Q: The target is a DUF402 domain-containing protein from Clostridium: MIKRKWLNRDEVKTILEKEVIIKYRNDEFFTGYVSILDLKKVEKTTIVNICGKDRCVLKDGHKWVQWLPKGEKYSVIAIYDENKYLTEWYVDILKNQGTEENGMPYYDDLFLDVVIFRDGSMILLDEDELLEALNNKEITREEYDLAYEEGKKILNRFRDNIDKEVKYTEEMVSYIEK

The starting minibinder is: DVIREEDMSPDEQRFALRMAFIVAFRGGDDEISAAAREFIRKLQEGRLTREEFQAARDFARRQ

Structure prediction before any mutation:
Amino acid sequence: MIKRKWLNRDEVKTILEKEVIIKYRNDEFFTGYVSILDLKKVEKTTIVNICGKDRCVLKDGHKWVQWLPKGEKYSVIAIYDENKYLTEWYVDILKNQGTEENGMPYYDDLFLDVVIFRDGSMILLDEDELLEALNNKEITREEYDLAYEEGKKILNRFRDNIDKEVKYTEEMVSYIEK
Amino acid sequence: DVIREEDMSPDEQRFALRMAFIVAFRGGDDEISAAAREFIRKLQEGRLTREEFQAARDFARRQ
Repeated sequence: MIKRKWLNRDEVKTILEKEVIIKYRNDEFFTGYVSILDLKKVEKTTIVNICGKDRCVLKDGHKWVQWLPKGEKYSVIAIYDENKYLTEWYVDILKNQGTEENGMPYYDDLFLDVVIFRDGSMILLDEDELLEALNNKEITREEYDLAYEEGKKILNRFRDNIDKEVKYTEEMVSYIEK
Repeated sequence: DVIREEDMSPDEQRFALRMAFIVAFRGGDDEISAAAREFIRKLQEGRLTREEFQAARDFARRQ
């Protein structure tokens, strides 16, 4: 089932206290919504070992730097840990995006997720959910193919120059915090 | 038979990461979120069995 997500992340009940900045950026660098969430308190520190390393994905003091490029089919959460290090990017592939009546930006998740760790490890998640959604007629063949096409583009972009993506993320932080 | 994180296959690691991300980015009150919380809790405490791992995979597939 396709799930809607909002940039303020109020639907994420494992975040107990947060501070939220959401801005619309429109310049030569980027057009779309940009956001920072400072996670003040989370339900429980969440760590999983991936590729021989403990990867902390939820913890007090994490900063989520988000962007939702206008007209694109992906959304990014870049995570800075409690020590101010950029550790990973989590990229959702989208069916669509929009704004609620109250102005809150949202997107509808198209199942497929791309995870990029700062050390260059990259993982494609939920391929089986995407296939199951196609088999159950919840999405079309066109949407299925789009998800993979977008996922491949994202993987290639990070593989080509991850240091450029770090600089891109830092530019977003600089813009949002001004 | 308790799972050791260092012994997980790449596919098992992807599933564990999916469960962690359901906790971190979905964090809801629905059945899959509850299952993900329980899975991660037992995994982090070092007491998730292979049977429980497989049951979680089977449950997630039906969602």

A: All structures and outcomes discussed here are computed predictions, unconfirmed by measurement.

Q: Binder A24, in helix 1, rests against target V57 and L58. If we introduce A24I, should we expect the binder to improve?

A: No, expect a steep decline. The mutant has no reliable predicted placement on the target. Isoleucine is probably too bulky for the space alanine fills.

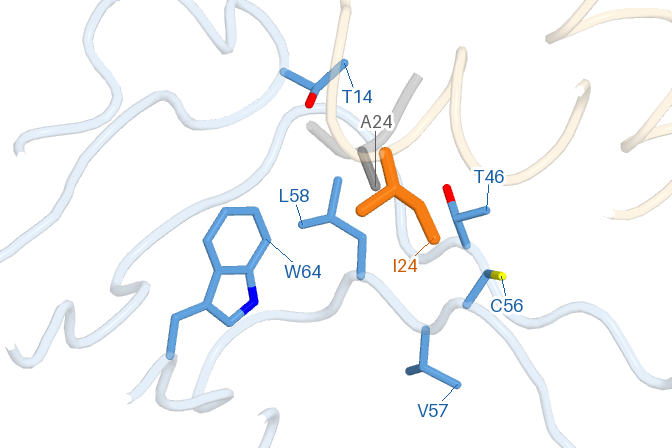
A24I near target V57 and L58, with the old side chain gray, the new one orange and target residues blue. Dashes in these pictures mark polar contacts in a single prediction; a bond that most other predictions lack is treated as absent in the text.

Q: Binder R26 lies near the like-charged target K3, and loop residue G27 shares a backbone hydrogen bond with target K13. Would R26I/G27T be a stronger or a weaker candidate?

A: Much weaker, the prediction suggests, with no trustworthy bound arrangement. The loop may need glycine's flexibility, but either replacement could be responsible.

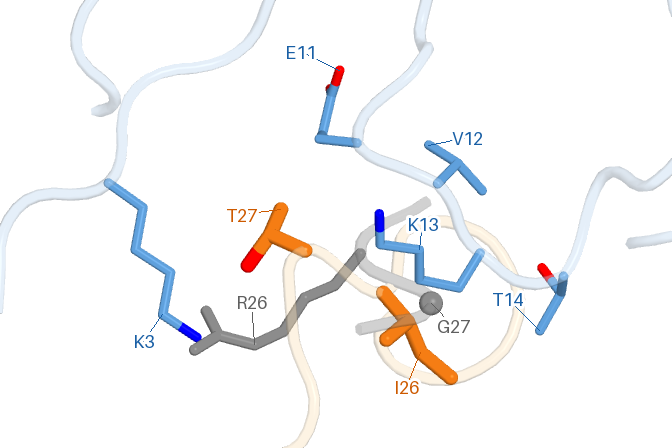
R26I/G27T beside target K3, K13 and T14.

Q: The backbones of binder V23 and G27 hydrogen-bond to target T14 and K13, respectively. Which way does binding move with V23M/G27E?

A: Downward: predicted binding deteriorates. Both bonds disappear, leaving M23 grazing target T14 and T46, and E27 scarcely reaching target K3 and K5. Binder F25 also trades target Y90 for V12. Losing glycine may again distort the loop, though its effect is not isolated.

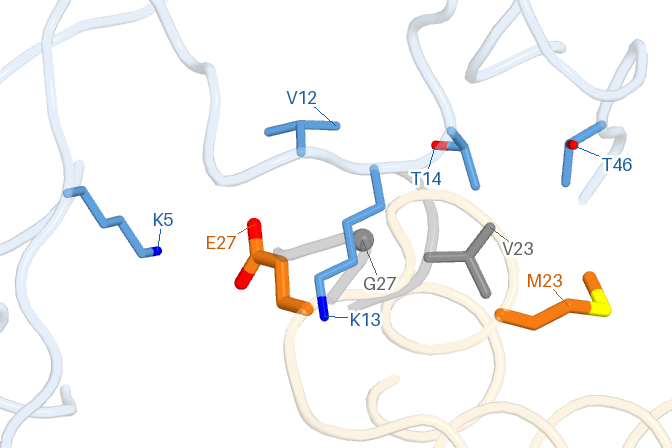
V23M/G27E with target K5, K13, T14 and T46.

Q: Binder F25, in helix 1, nestles among target W64, I77, I79 and Y90. Should we expect F25A to help?

A: No, expect a large decline, with no convincing complex. A methyl group presumably leaves this hydrophobic pocket mostly empty.

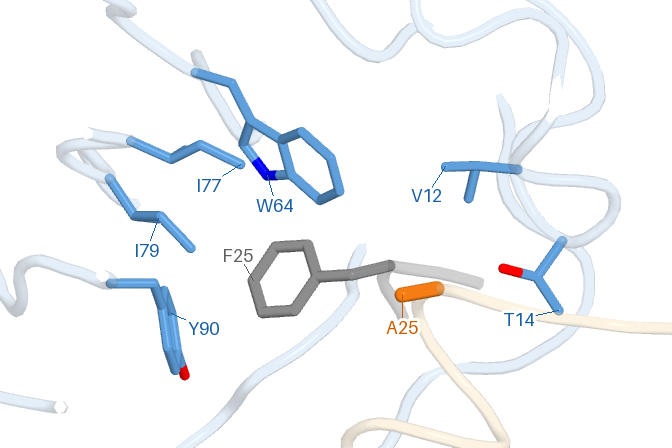
F25A amid target W64, I77, I79 and Y90.

Q: Binder loop residue E5 leans on target N49 and hydrogen-bonds to its backbone, close to the target's negative D54. Would E5D be stronger or weaker?

A: Neither; predicted binding seems equivalent, so E5 stays. The shorter aspartate loses the hydrogen bond but remains against N49 and near D54, suggesting that this bond contributes little.

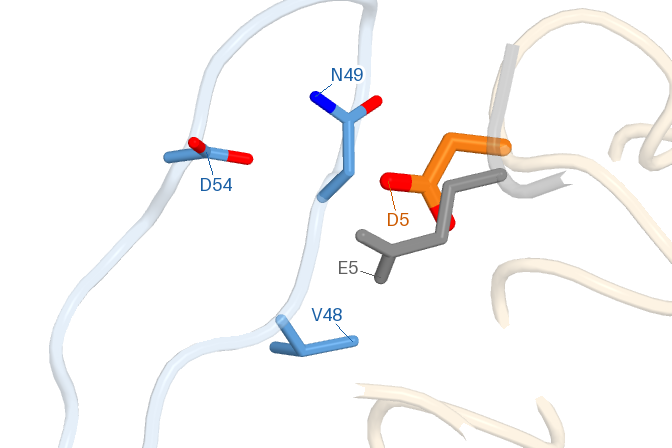
E5D next to target N49 and D54.

Q: Binder R18, in helix 1, forms salt bridges with target D126 and E129. In which direction does R18Y take binding?

A: Downward, by prediction. Tyrosine touches both acids and hydrogen-bonds to E129, but a neutral side chain probably cannot make up for the salt bridges.

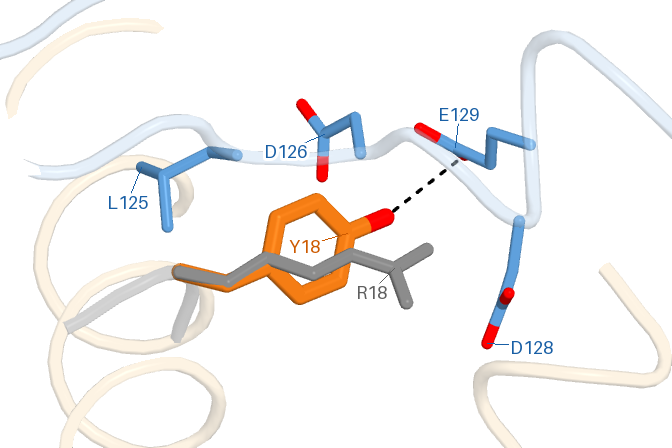
R18Y alongside target D126 and E129.

Q: Binder Q13, in helix 1, hydrogen-bonds to the backbone of target C51. If we introduce Q13N, should we expect an improvement?

A: No, expect a sharp decline. Asparagine only brushes target N49 and C51. It keeps the amide but is one carbon shorter, and apparently cannot reach far enough to make the bond.

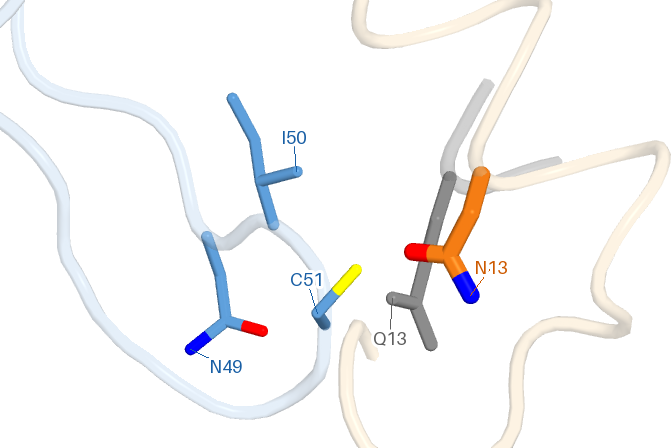
Q13N by target N49, I50 and C51.

Q: Back at binder R18, which pairs with target D126 and E129, would R18A make a stronger or a weaker candidate?

A: Far weaker, it seems, as no dependable binding arrangement is predicted. Alanine gives up both charge and reach, which may be why it fares worse than tyrosine.

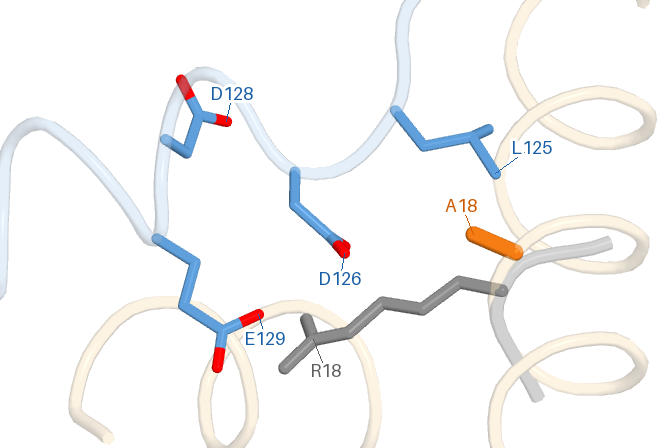
R18A near target D126 and E129.

Q: Binder V23, in helix 1, bonds through its backbone to target T14. Does V23L shift binding either way?

A: No real change is predicted, and valine stays. Leucine keeps the same hydrogen bond, plausibly because a backbone contact depends little on the side chain.

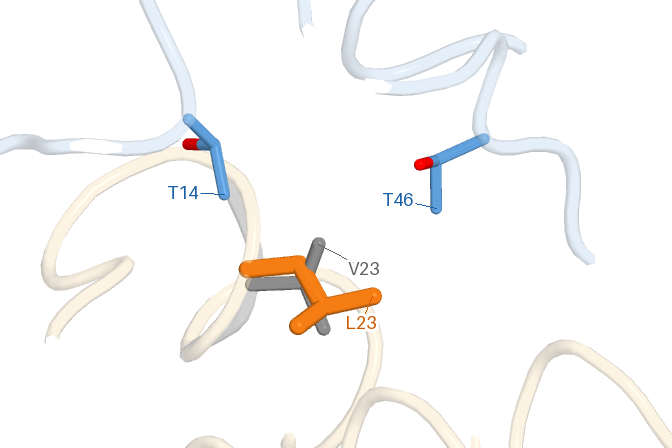
V23L with target T14 and T46.

Q: Binder loop residue E6 has no lasting contact with the target, while R18 bridges to target D126 and E129. Should we expect E6Y/R18K to improve the binder?

A: Yes, improvement is expected, and this mutant becomes the parent sequence. K18 keeps both salt bridges, though not arginine's close packing against E129. Y6 makes no consistent contact, and binder R37 settles against its salt-bridge partner, target E43. Retaining the positive charge probably suits the acidic patch, but the contacts do not clearly explain the gain, and neither replacement can take the credit alone.

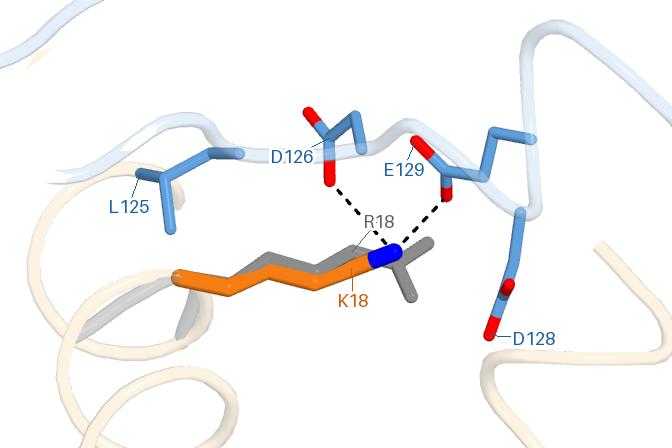
R18K beside target D126 and E129.

Q: In this new parent sequence, binder A24 still sits against target V57 and L58. Would A24I be stronger or weaker here?

A: Much weaker, according to the prediction. I24 keeps those neighbors and adds a backbone hydrogen bond to target T14, but binder L17 loses target V115 and F117, and binder F21 loses target V57. The extra bulk likely pushes helix 1 out of its seat.

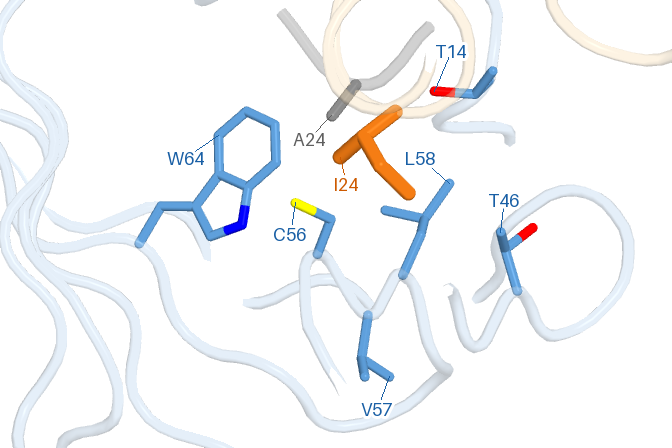
A24I among target T14, V57 and L58.

Q: Binder I40, in helix 2, only skims target T46. Which way does binding go with I40M?

A: Upward: predicted binding improves, and M40 joins the parent sequence. Methionine lies against T46, as does binder Q44, which also gains a hydrogen bond to the backbone of target T45. Binder E5 regains its bond to the backbone of target N49. A longer, unbranched side chain may let helix 2 fit this strand more closely.

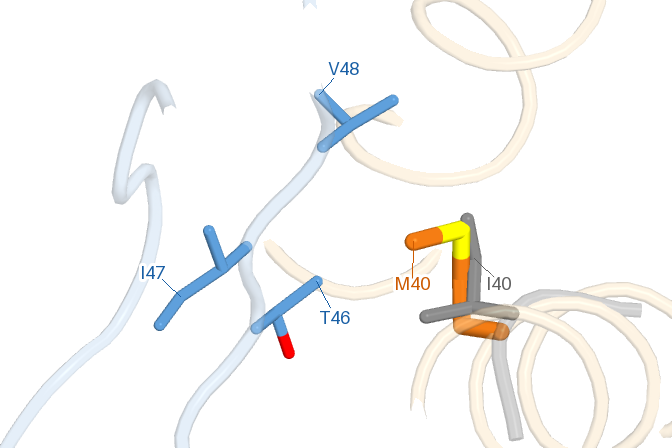
I40M next to target T46, I47 and V48.

Q: Binder Q44 hydrogen-bonds to the target backbone at T45 and I47 and rests on target T46 and I47. Should we expect a gain from Q44S?

A: No, expect a decline. Serine makes no sustained contact, probably being too short to reach the strand. Elsewhere, binder E5 loses its bond to target N49, and binder L17 loses target F117. Binder V23 and A24 move against target T46, and the bond to target T14 passes from V23 to A24.

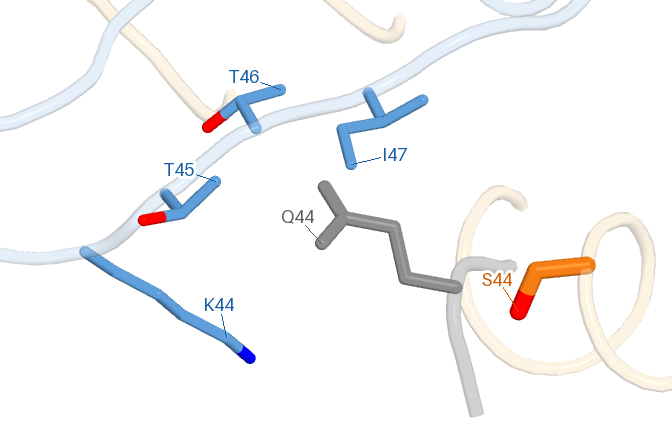
Q44S alongside target T45, T46 and I47.

Q: Binder F21, in helix 1, contacts target V57, Y90, V115 and L125. Would F21H be a stronger or a weaker candidate?

A: Stronger, the prediction suggests, so H21 enters the parent sequence. Histidine gives up L125, keeps the other neighbors and hydrogen-bonds to target E88, while binder V23 gains contact with target T46. A polar ring seems to suit a hydrophobic pocket with an acid at its edge.

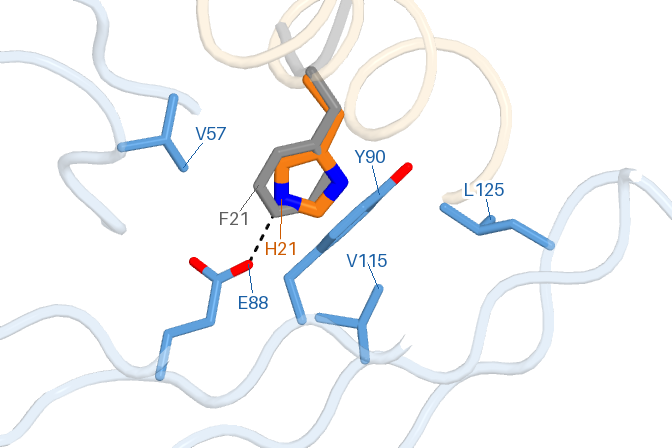
F21H amid target V57, E88, Y90 and V115.

Q: Binder L17, in helix 1, is surrounded by target I50, V115, F117, I123 and L125. In which direction does L17E move binding?

A: Steeply downward in the prediction, which yields no credible bound structure. Burying a negative charge among these hydrophobic side chains is probably too costly.

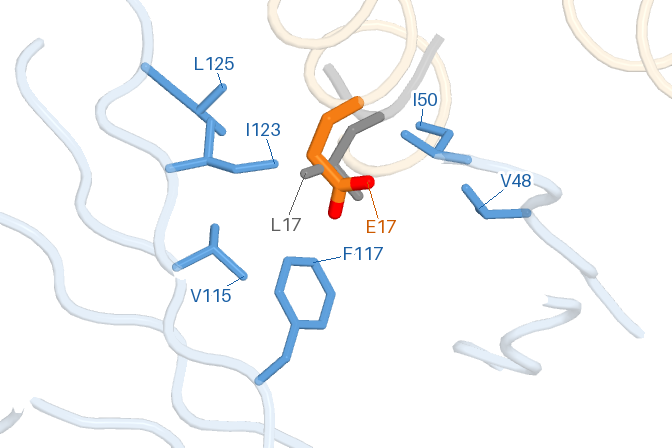
L17E with target I50, V115, F117, I123 and L125.

Q: Which design comes out best overall?

A: The one carrying E6Y/R18K/F21H/I40M, which has a confidently modelled interface and is predicted to be a far better binder than the start. Its sequence is: DVIREYDMSPDEQRFALKMAHIVAFRGGDDEISAAAREFMRKLQEGRLTREEFQAARDFARRQ

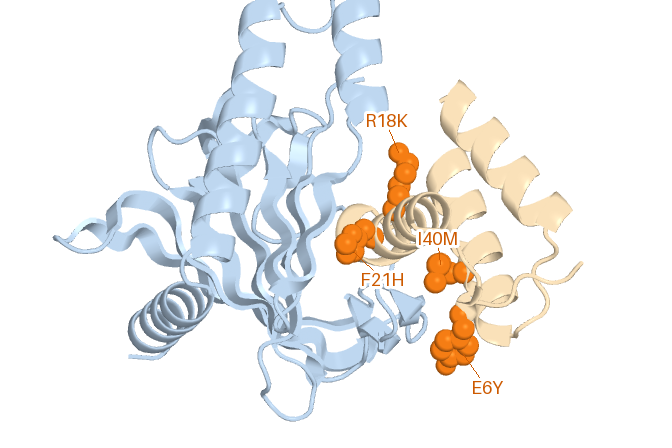
The final complex, with the target pale blue, the binder pale orange and side chains that differ from the start as orange spheres.

Q: What does this target want from a binder?

A: The predictions favor a helix that sets hydrophobic side chains against the target's strands: leucine at binder position 17, a large aromatic at 25 and a small alanine at 24. Histidine is preferred to phenylalanine at 21, where it can bond to target E88.

Around that core, they favor a positive charge at binder position 18 for target D126 and E129, glutamines at 13 and 44 long enough to reach the target backbone, and methionine at 40 against target T46. Binder positions 5 and 23 tolerate conservative replacements.

They disfavor a negative charge at binder position 17, added bulk at 24, a small side chain at 25, a neutral one at 18 and shorter ones at 13 or 44. Keeping binder G27 also looks prudent, although the evidence there comes only from paired replacements.